The binder covers a mostly helical surface on an HPt domain-containing protein from Kiritimatiellales. Methionine, leucine and phenylalanine form a nonpolar patch there, with acidic residues along one side and a glycine-bearing helix along the other.

The target sequence is: MSDGGNPREWIAEYIPDLEQRMNAFAVEAMEMDEELKEAFCSELALQSGELEAGLRDNDHERIRRAAHSIKGMGGTIGLPEISVLAEEIGSCVKEGREERCAELARAFIQWSRNYTGQGS

The starting design, a 91-residue minibinder, is: PSLMDLLEEILELAEKNPENFQAHDLIIVVTRHVIEKYKAAKKIKDKKERKRVLRKLRKAMKIGKKYIKGKNPEIEEDVDKIIAILDAAIN

This is the structural model for those sequences.
């Protein structure tokens, strides 16, 4: 599995209907020059940090806001599967499914560190 | 209103409008980026290099405009004003 490549395979293990749900986040290809790539990598790192802090502090609103931002971003950067994952995190928070929320959020955080180059 | 005032207004408008989340979240990312780079660009003494940076920021705003088009007229108006200000600063 490549680090920061296509996360579709591991997300599908958590979300069996992933492919069906990805259709809602299909968008026109975005022109991604170096400035925009930098902007989106920075934003992913920011939202990953917000998600991690929300989990640490049991701050549901912080988790929800981070998930909402990630949901809007995934399809735009050509990774609609990330938008589906974030949608599920948001649903888990709303529905009080804390263990699943943490599981999905930690999986996202681990992936994002590799994708943005912030993993140790 | 200044370029910074317009950029901050876009952030406020986008954060209040969760509809069309892909468009609003994209414009937030672009706007935050432009804010940071514009602050740095104002410190660049070399006029050619400063204009080169400003052209990159104008391109980023034009891309953001494409994705917000038809979805938030207040943001679209602010984006147009920002592009005009950047055009004037570049030319």

All structures and binding effects described here are computed, not measured.

At the start, the binder's second helix lays F21, Q22 and D25 against the target's G72, sets L26 and V29 on the nonpolar patch, and meets the acidic side with R32, H33 and K37. Its third helix adds K59, I63 and Y67. Each step edits the current lead, the best design so far.

Step 1 swaps K to L at position 37 and K to R at position 66, which weakens predicted binding. The binder's K37 forms a salt bridge with the target's E38, while its K66 has no lasting partner. Leucine cannot pair with an acid, a plausible cost, but the variant cannot be placed reliably enough to check. The starting design remains the current lead.

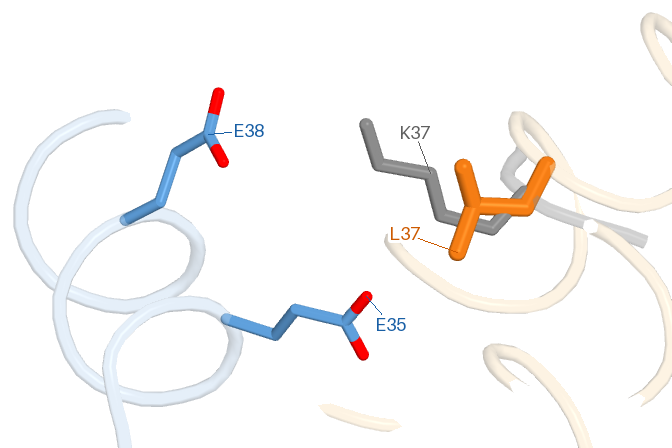
K to L at position 37, with the old side chain gray, the new one orange and the target's E35 and E38 blue. Here and below, any dashes link polar atoms that lie close in one sampled model; the text follows the consensus of the predictions, so the two can differ.

Given L to F at position 26 and Y to R at position 67 in step 2, binding is expected to improve greatly. Position 26 still rests on the target's M30, F40 and T76, and position 67 on M30, while the binder's Q22 gains the target's F25. The larger ring may fill the nonpolar patch better, though neither swap is tested alone. Both carry forward.

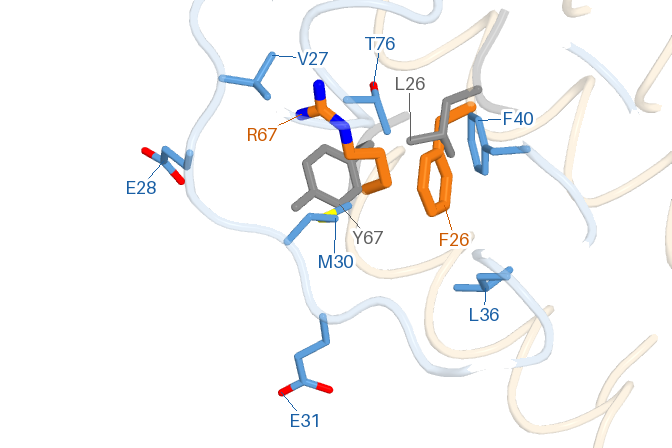
L to F at position 26 and Y to R at position 67, with target residues including M30, F40 and T76.

For the step 3 variant, Q to V at position 22 and D to S at position 25, predicted binding strength holds about level. Position 22 shifts from the target's F25 to V27, and serine lies against the target's G72 as aspartate does. The trade appears even, and neither swap is kept.

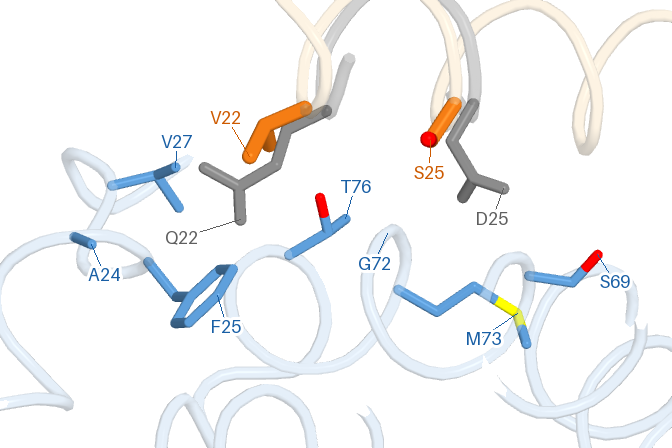
Q to V at position 22 and D to S at position 25, with target residues including F25, V27 and G72.

Step 4 is K to R at position 56; relative to the current lead, modelled binding improves. This third-helix lysine only grazes the target's E35, whereas arginine forms a salt bridge with it, probably because its longer, broader side chain reaches the carboxylate more easily. The swap is kept.

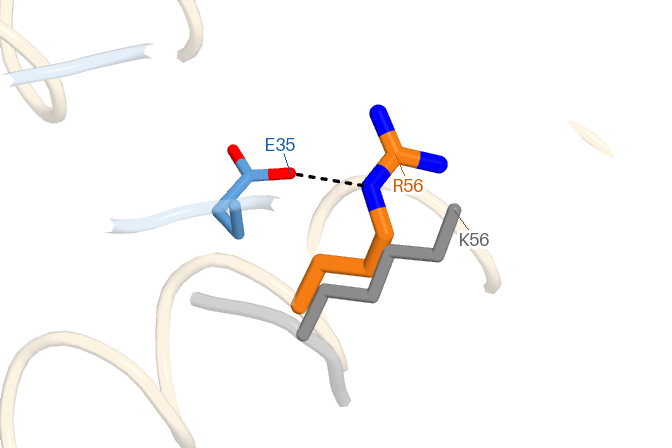
K to R at position 56, beside the target's E35.

In step 5, swapping Q to K at position 22 and L to G at position 57 sharply weakens predicted binding. The binder's Q22 lies against the target's F25 and V27, and its L57 skims the target's E35. No dependable arrangement emerges for the variant. A charge beside nonpolar residues or a glycine loosening the third helix could be responsible. Both are dropped.

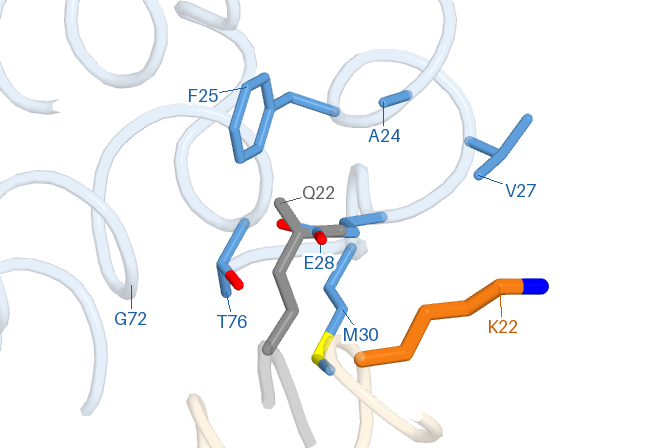
Q to K at position 22, with target residues including F25 and V27.

With K to Q at position 37 and I to V at position 63 in step 6, expected binding is much diminished. Glutamine gives up the salt bridge to the target's E38, and the binder's F21 loses the target's K71. Valine keeps the target's L36 and adds M30. The missing charge pair is a likely contributor, as in step 1, but valine may share the blame. The current lead stands.

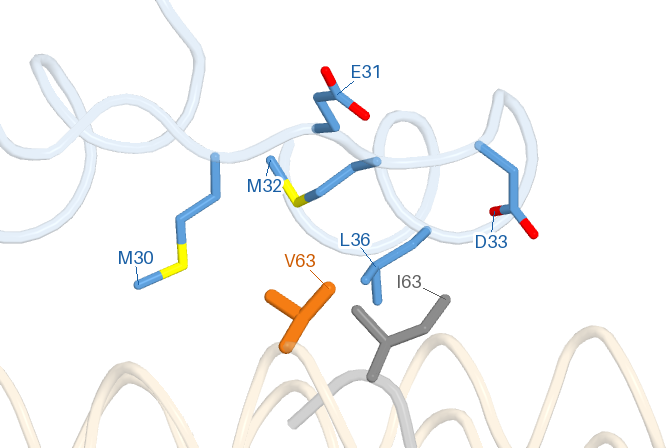
I to V at position 63, with target residues including M30 and L36.

For the step 7 variant, R to L at position 32, computed binding strength shrinks. Arginine's salt bridge with the target's E43 gives way to a glancing contact, and the binder's F21 again leaves the target's K71. The binder's F26 and V30 gain the target's L36, apparently too little to replace the charge pair. Arginine stays.

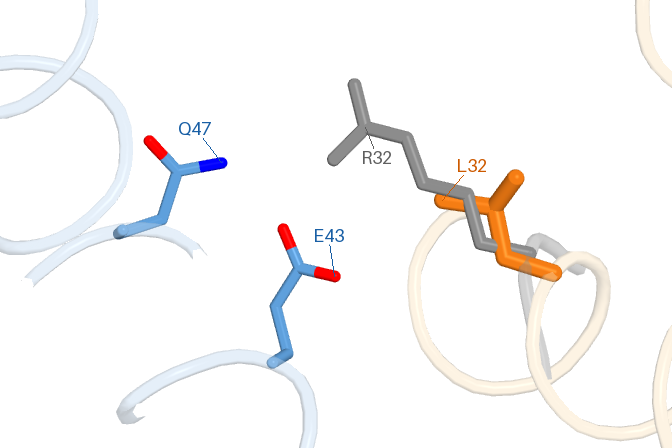
R to L at position 32, near the target's E43 and Q47.

Step 8 brings F to L at position 21 and V to T at position 29; against the current lead, predicted binding improves. Leucine keeps the target's K71 and G72 and trades F25 for H68. Threonine keeps the target's A39, F40 and E43 but releases M73. The binder's F26 and R32 gain the target's L36 and L46 respectively, while its Q22 loses the target's F25. The helix may seat better, with a hydroxyl suiting the acidic edge, but the credit cannot be divided. Both swaps carry forward.

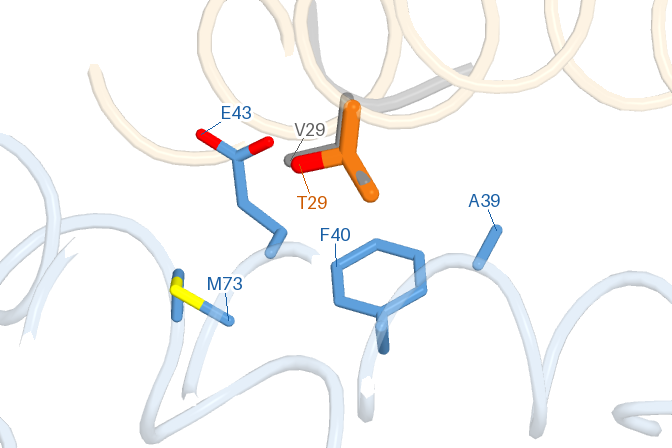
V to T at position 29, among the target's A39, F40, E43 and M73.

In step 9, I to V at position 82 leaves predicted binding essentially unchanged. Neither side chain engages the target steadily from this fourth-helix site, which probably explains the indifference. The swap is not kept.

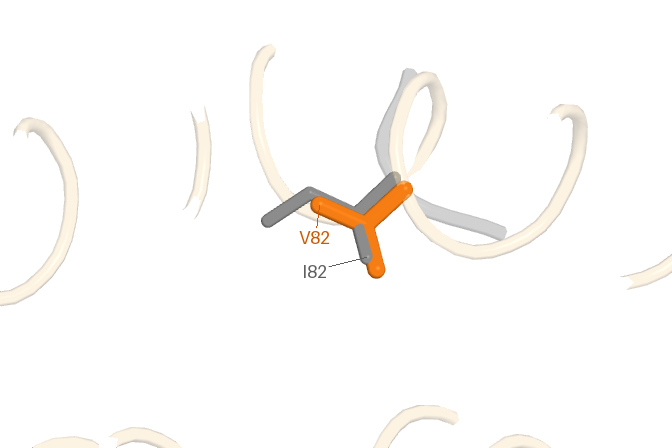
I to V at position 82, with no target residue close enough to draw.

Given L to S at position 21 in step 10, binding is expected to be far weaker. Leucine presses against the target's H68, K71 and G72, while serine only brushes H68. The binder's D25, F26 and R32 also lose the target's M73, L36 and L46 respectively, suggesting that nonpolar bulk here steadies the whole helix. Leucine stays.

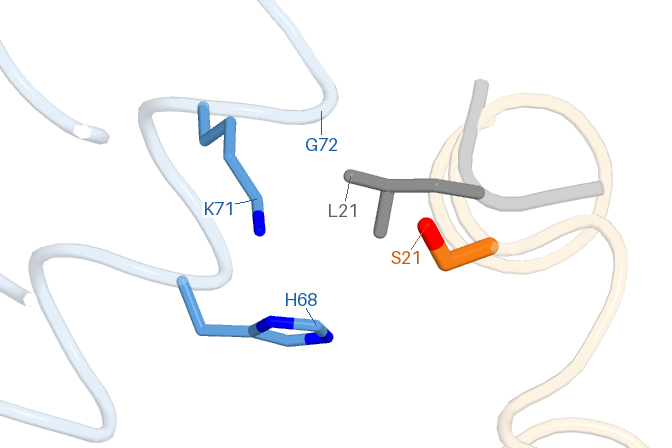
L to S at position 21, facing the target's H68, K71 and G72.

For the step 11 variant, L to W at position 57 and A to V at position 60, modelled binding strength falls steeply. The original residues hardly reach the target. Both replacements lean on its E35, and the binder's H33 loses its hydrogen bond and packing with that glutamate. The added bulk seems to displace a useful polar contact, and both swaps are dropped.

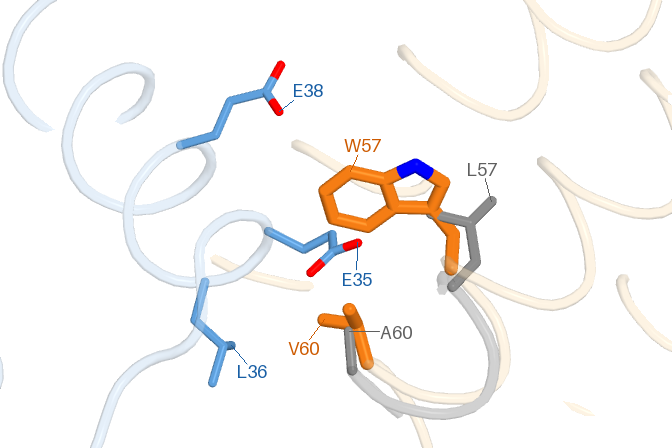
L to W at position 57 and A to V at position 60, near the target's E35, L36 and E38.

Step 12 is I to K at position 28 and T to V at position 29; relative to the current lead, predicted binding deteriorates. Lysine finds no stable partner where isoleucine grazes the target's E43. Valine recovers the target's M73, but the binder's R32 loses the target's L46. That reverses part of step 8 and hints that threonine fits better, although lysine could also be the cost. Neither is kept.

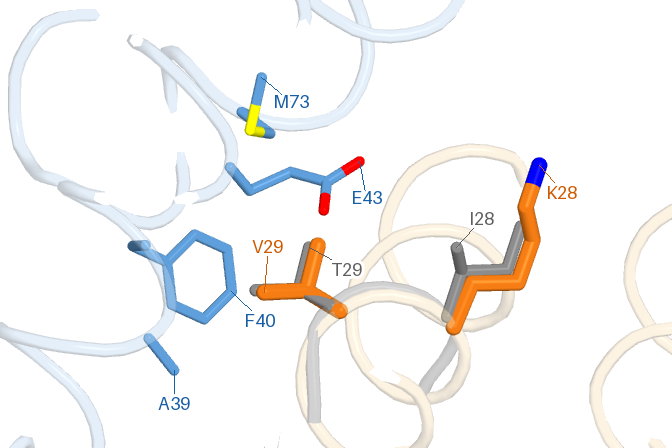
T to V at position 29 and I to K at position 28, with the target's A39, F40, E43 and M73.

In step 13, D to Q at position 25 strengthens predicted binding. Glutamine retains the target's G72 and M73, adds S69 and forms a hydrogen bond with E43. A longer, neutral amide can donate to a carboxylate that aspartate would repel, which plausibly explains the gain. This variant becomes the current lead.

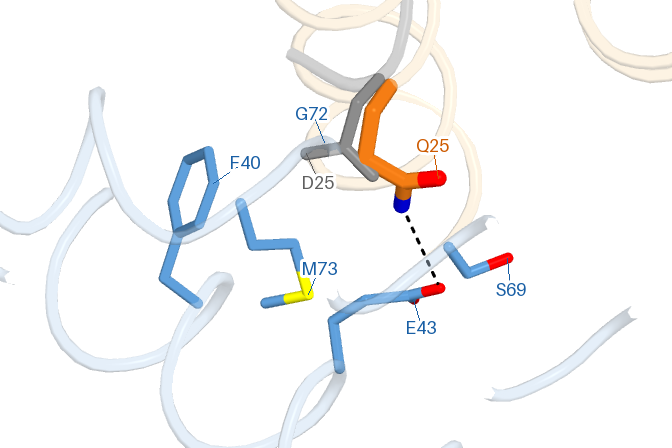
D to Q at position 25, with target residues including E43, S69, G72 and M73.

With Q to L at position 25 and K to N at position 37 in step 14, expected binding is greatly diminished. Leucine keeps the target's S69 and G72 but loses M73 and the hydrogen bond to E43. The target's E38 loses both its salt bridge and its contact with the binder's H33. These losses appear to outweigh a new hydrogen bond from the binder's R67 to the target's T76. Both swaps are dropped.

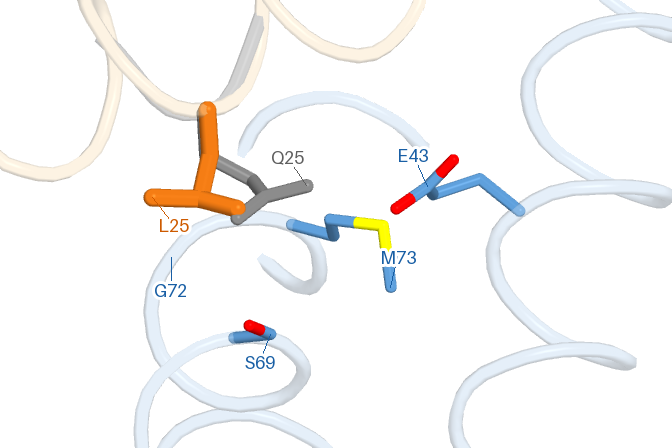
Q to L at position 25, among the target's E43, S69, G72 and M73.

For the step 15 variant, Q to K at position 25, computed binding strength shrinks drastically. Lysine might seem a natural partner for the target's E43, yet the binder settles differently and position 25 loses all its steady contacts. The site may be too enclosed to accommodate lysine's long, charged side chain. Glutamine stays.

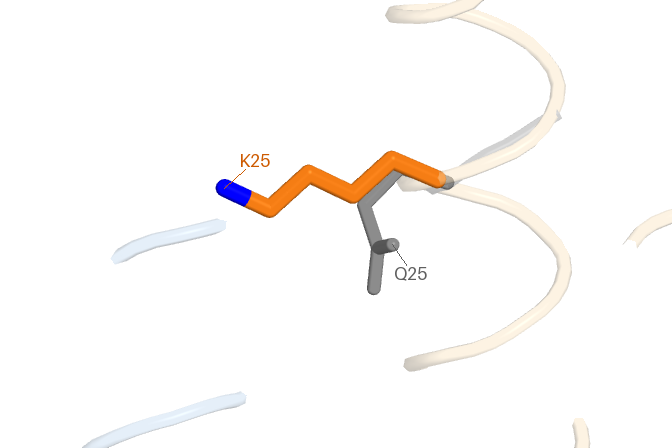
Q to K at position 25, with the old binder laid onto the new pose and no target residue close enough to draw.

Step 16 is Q to H at position 22; compared with the current lead, predicted binding is little changed. Glutamine by now rests on the target's G75, whereas histidine meets its F25, E28 and G72. As in step 3, changing partners here brings no clear benefit, and the swap is not kept.

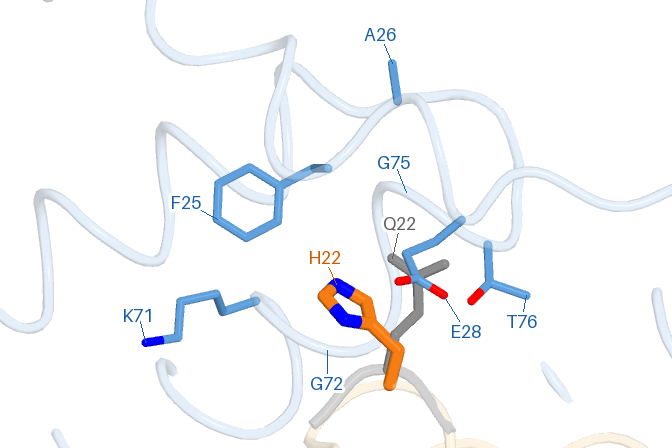
Q to H at position 22, with target residues including F25, E28, G72 and G75.

In step 17, V to T at position 30 leaves modelled binding about the same. These similarly shaped side chains both just skim the target's L36, so the hydroxyl probably has little to gain or disturb. Valine stays.

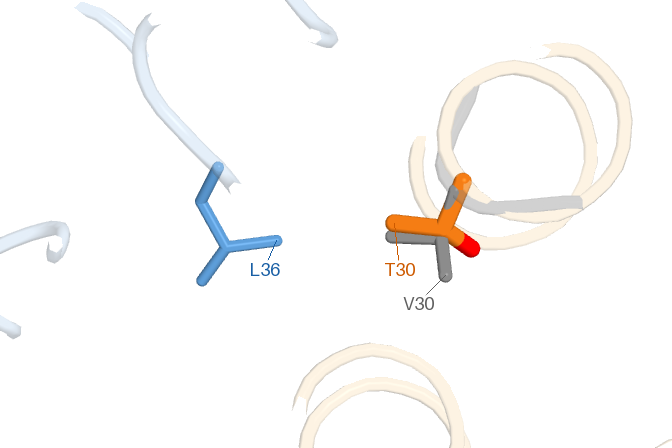
V to T at position 30, near the target's L36.

Given L to P at position 57 in step 18, expected binding is roughly unaltered. Proline sits more firmly on the target's E35 than leucine does, and the binder's A60 gains the target's L36, while the binder's K59 loses its salt bridge to the target's D33. Gains and losses may cancel, and the swap is not kept.

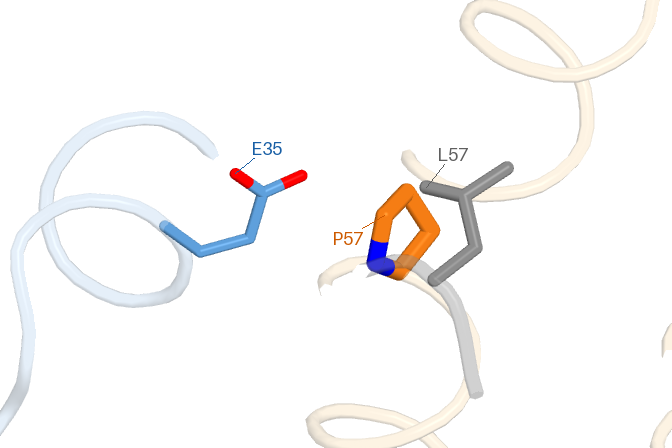
L to P at position 57, beside the target's E35.

The best design overall comes from step 13 and is predicted to bind far better than the start. It carries the new residues L21, Q25, F26, T29, R56 and R67 in a confidently modelled interface.

Its sequence is: PSLMDLLEEILELAEKNPENLQAHQFIITVTRHVIEKYKAAKKIKDKKERKRVLRRLRKAMKIGKKRIKGKNPEIEEDVDKIIAILDAAIN

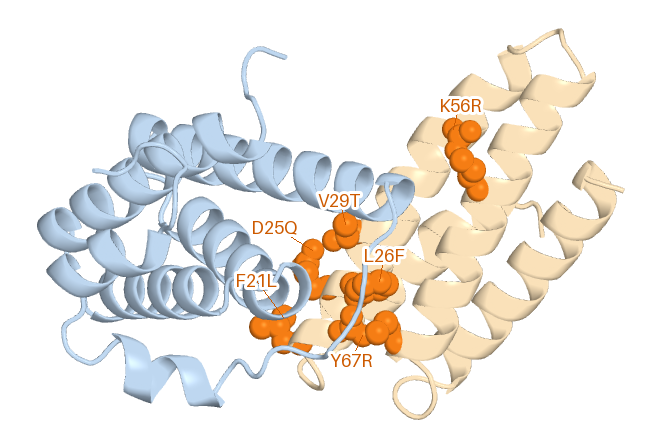
The whole final complex, with the target pale blue, the binder pale orange and the side chains that differ from the start as orange spheres.

The predictions favor a binder whose second helix carries most of the interface. Position 21 needs nonpolar bulk against the target's H68, K71 and G72, and position 25 does best with a neutral amide reaching the target's E43. Phenylalanine at 26 covers the target's M30, L36 and F40, with threonine at 29 alongside, although each arrives with a second swap.

Around that center, they favor positive or hydrogen-bonding partners for the target's acids: binder R32 for E43, binder H33 and R56 for E35, and probably binder K37 for E38, since every paired swap removing it fares worse. The binder's I63 covers the target's L36, and its R67 lies on the target's M30 while pairing with E28. The salt bridge from binder K59 looks more dispensable, and positions 22, 30 and 82 accept some swaps without gain. The changes to avoid are a small polar residue at 21, lysine at 25, loss of the charge at 32 or probably 37, and combined bulk at 57 and 60 that crowds the target's E35.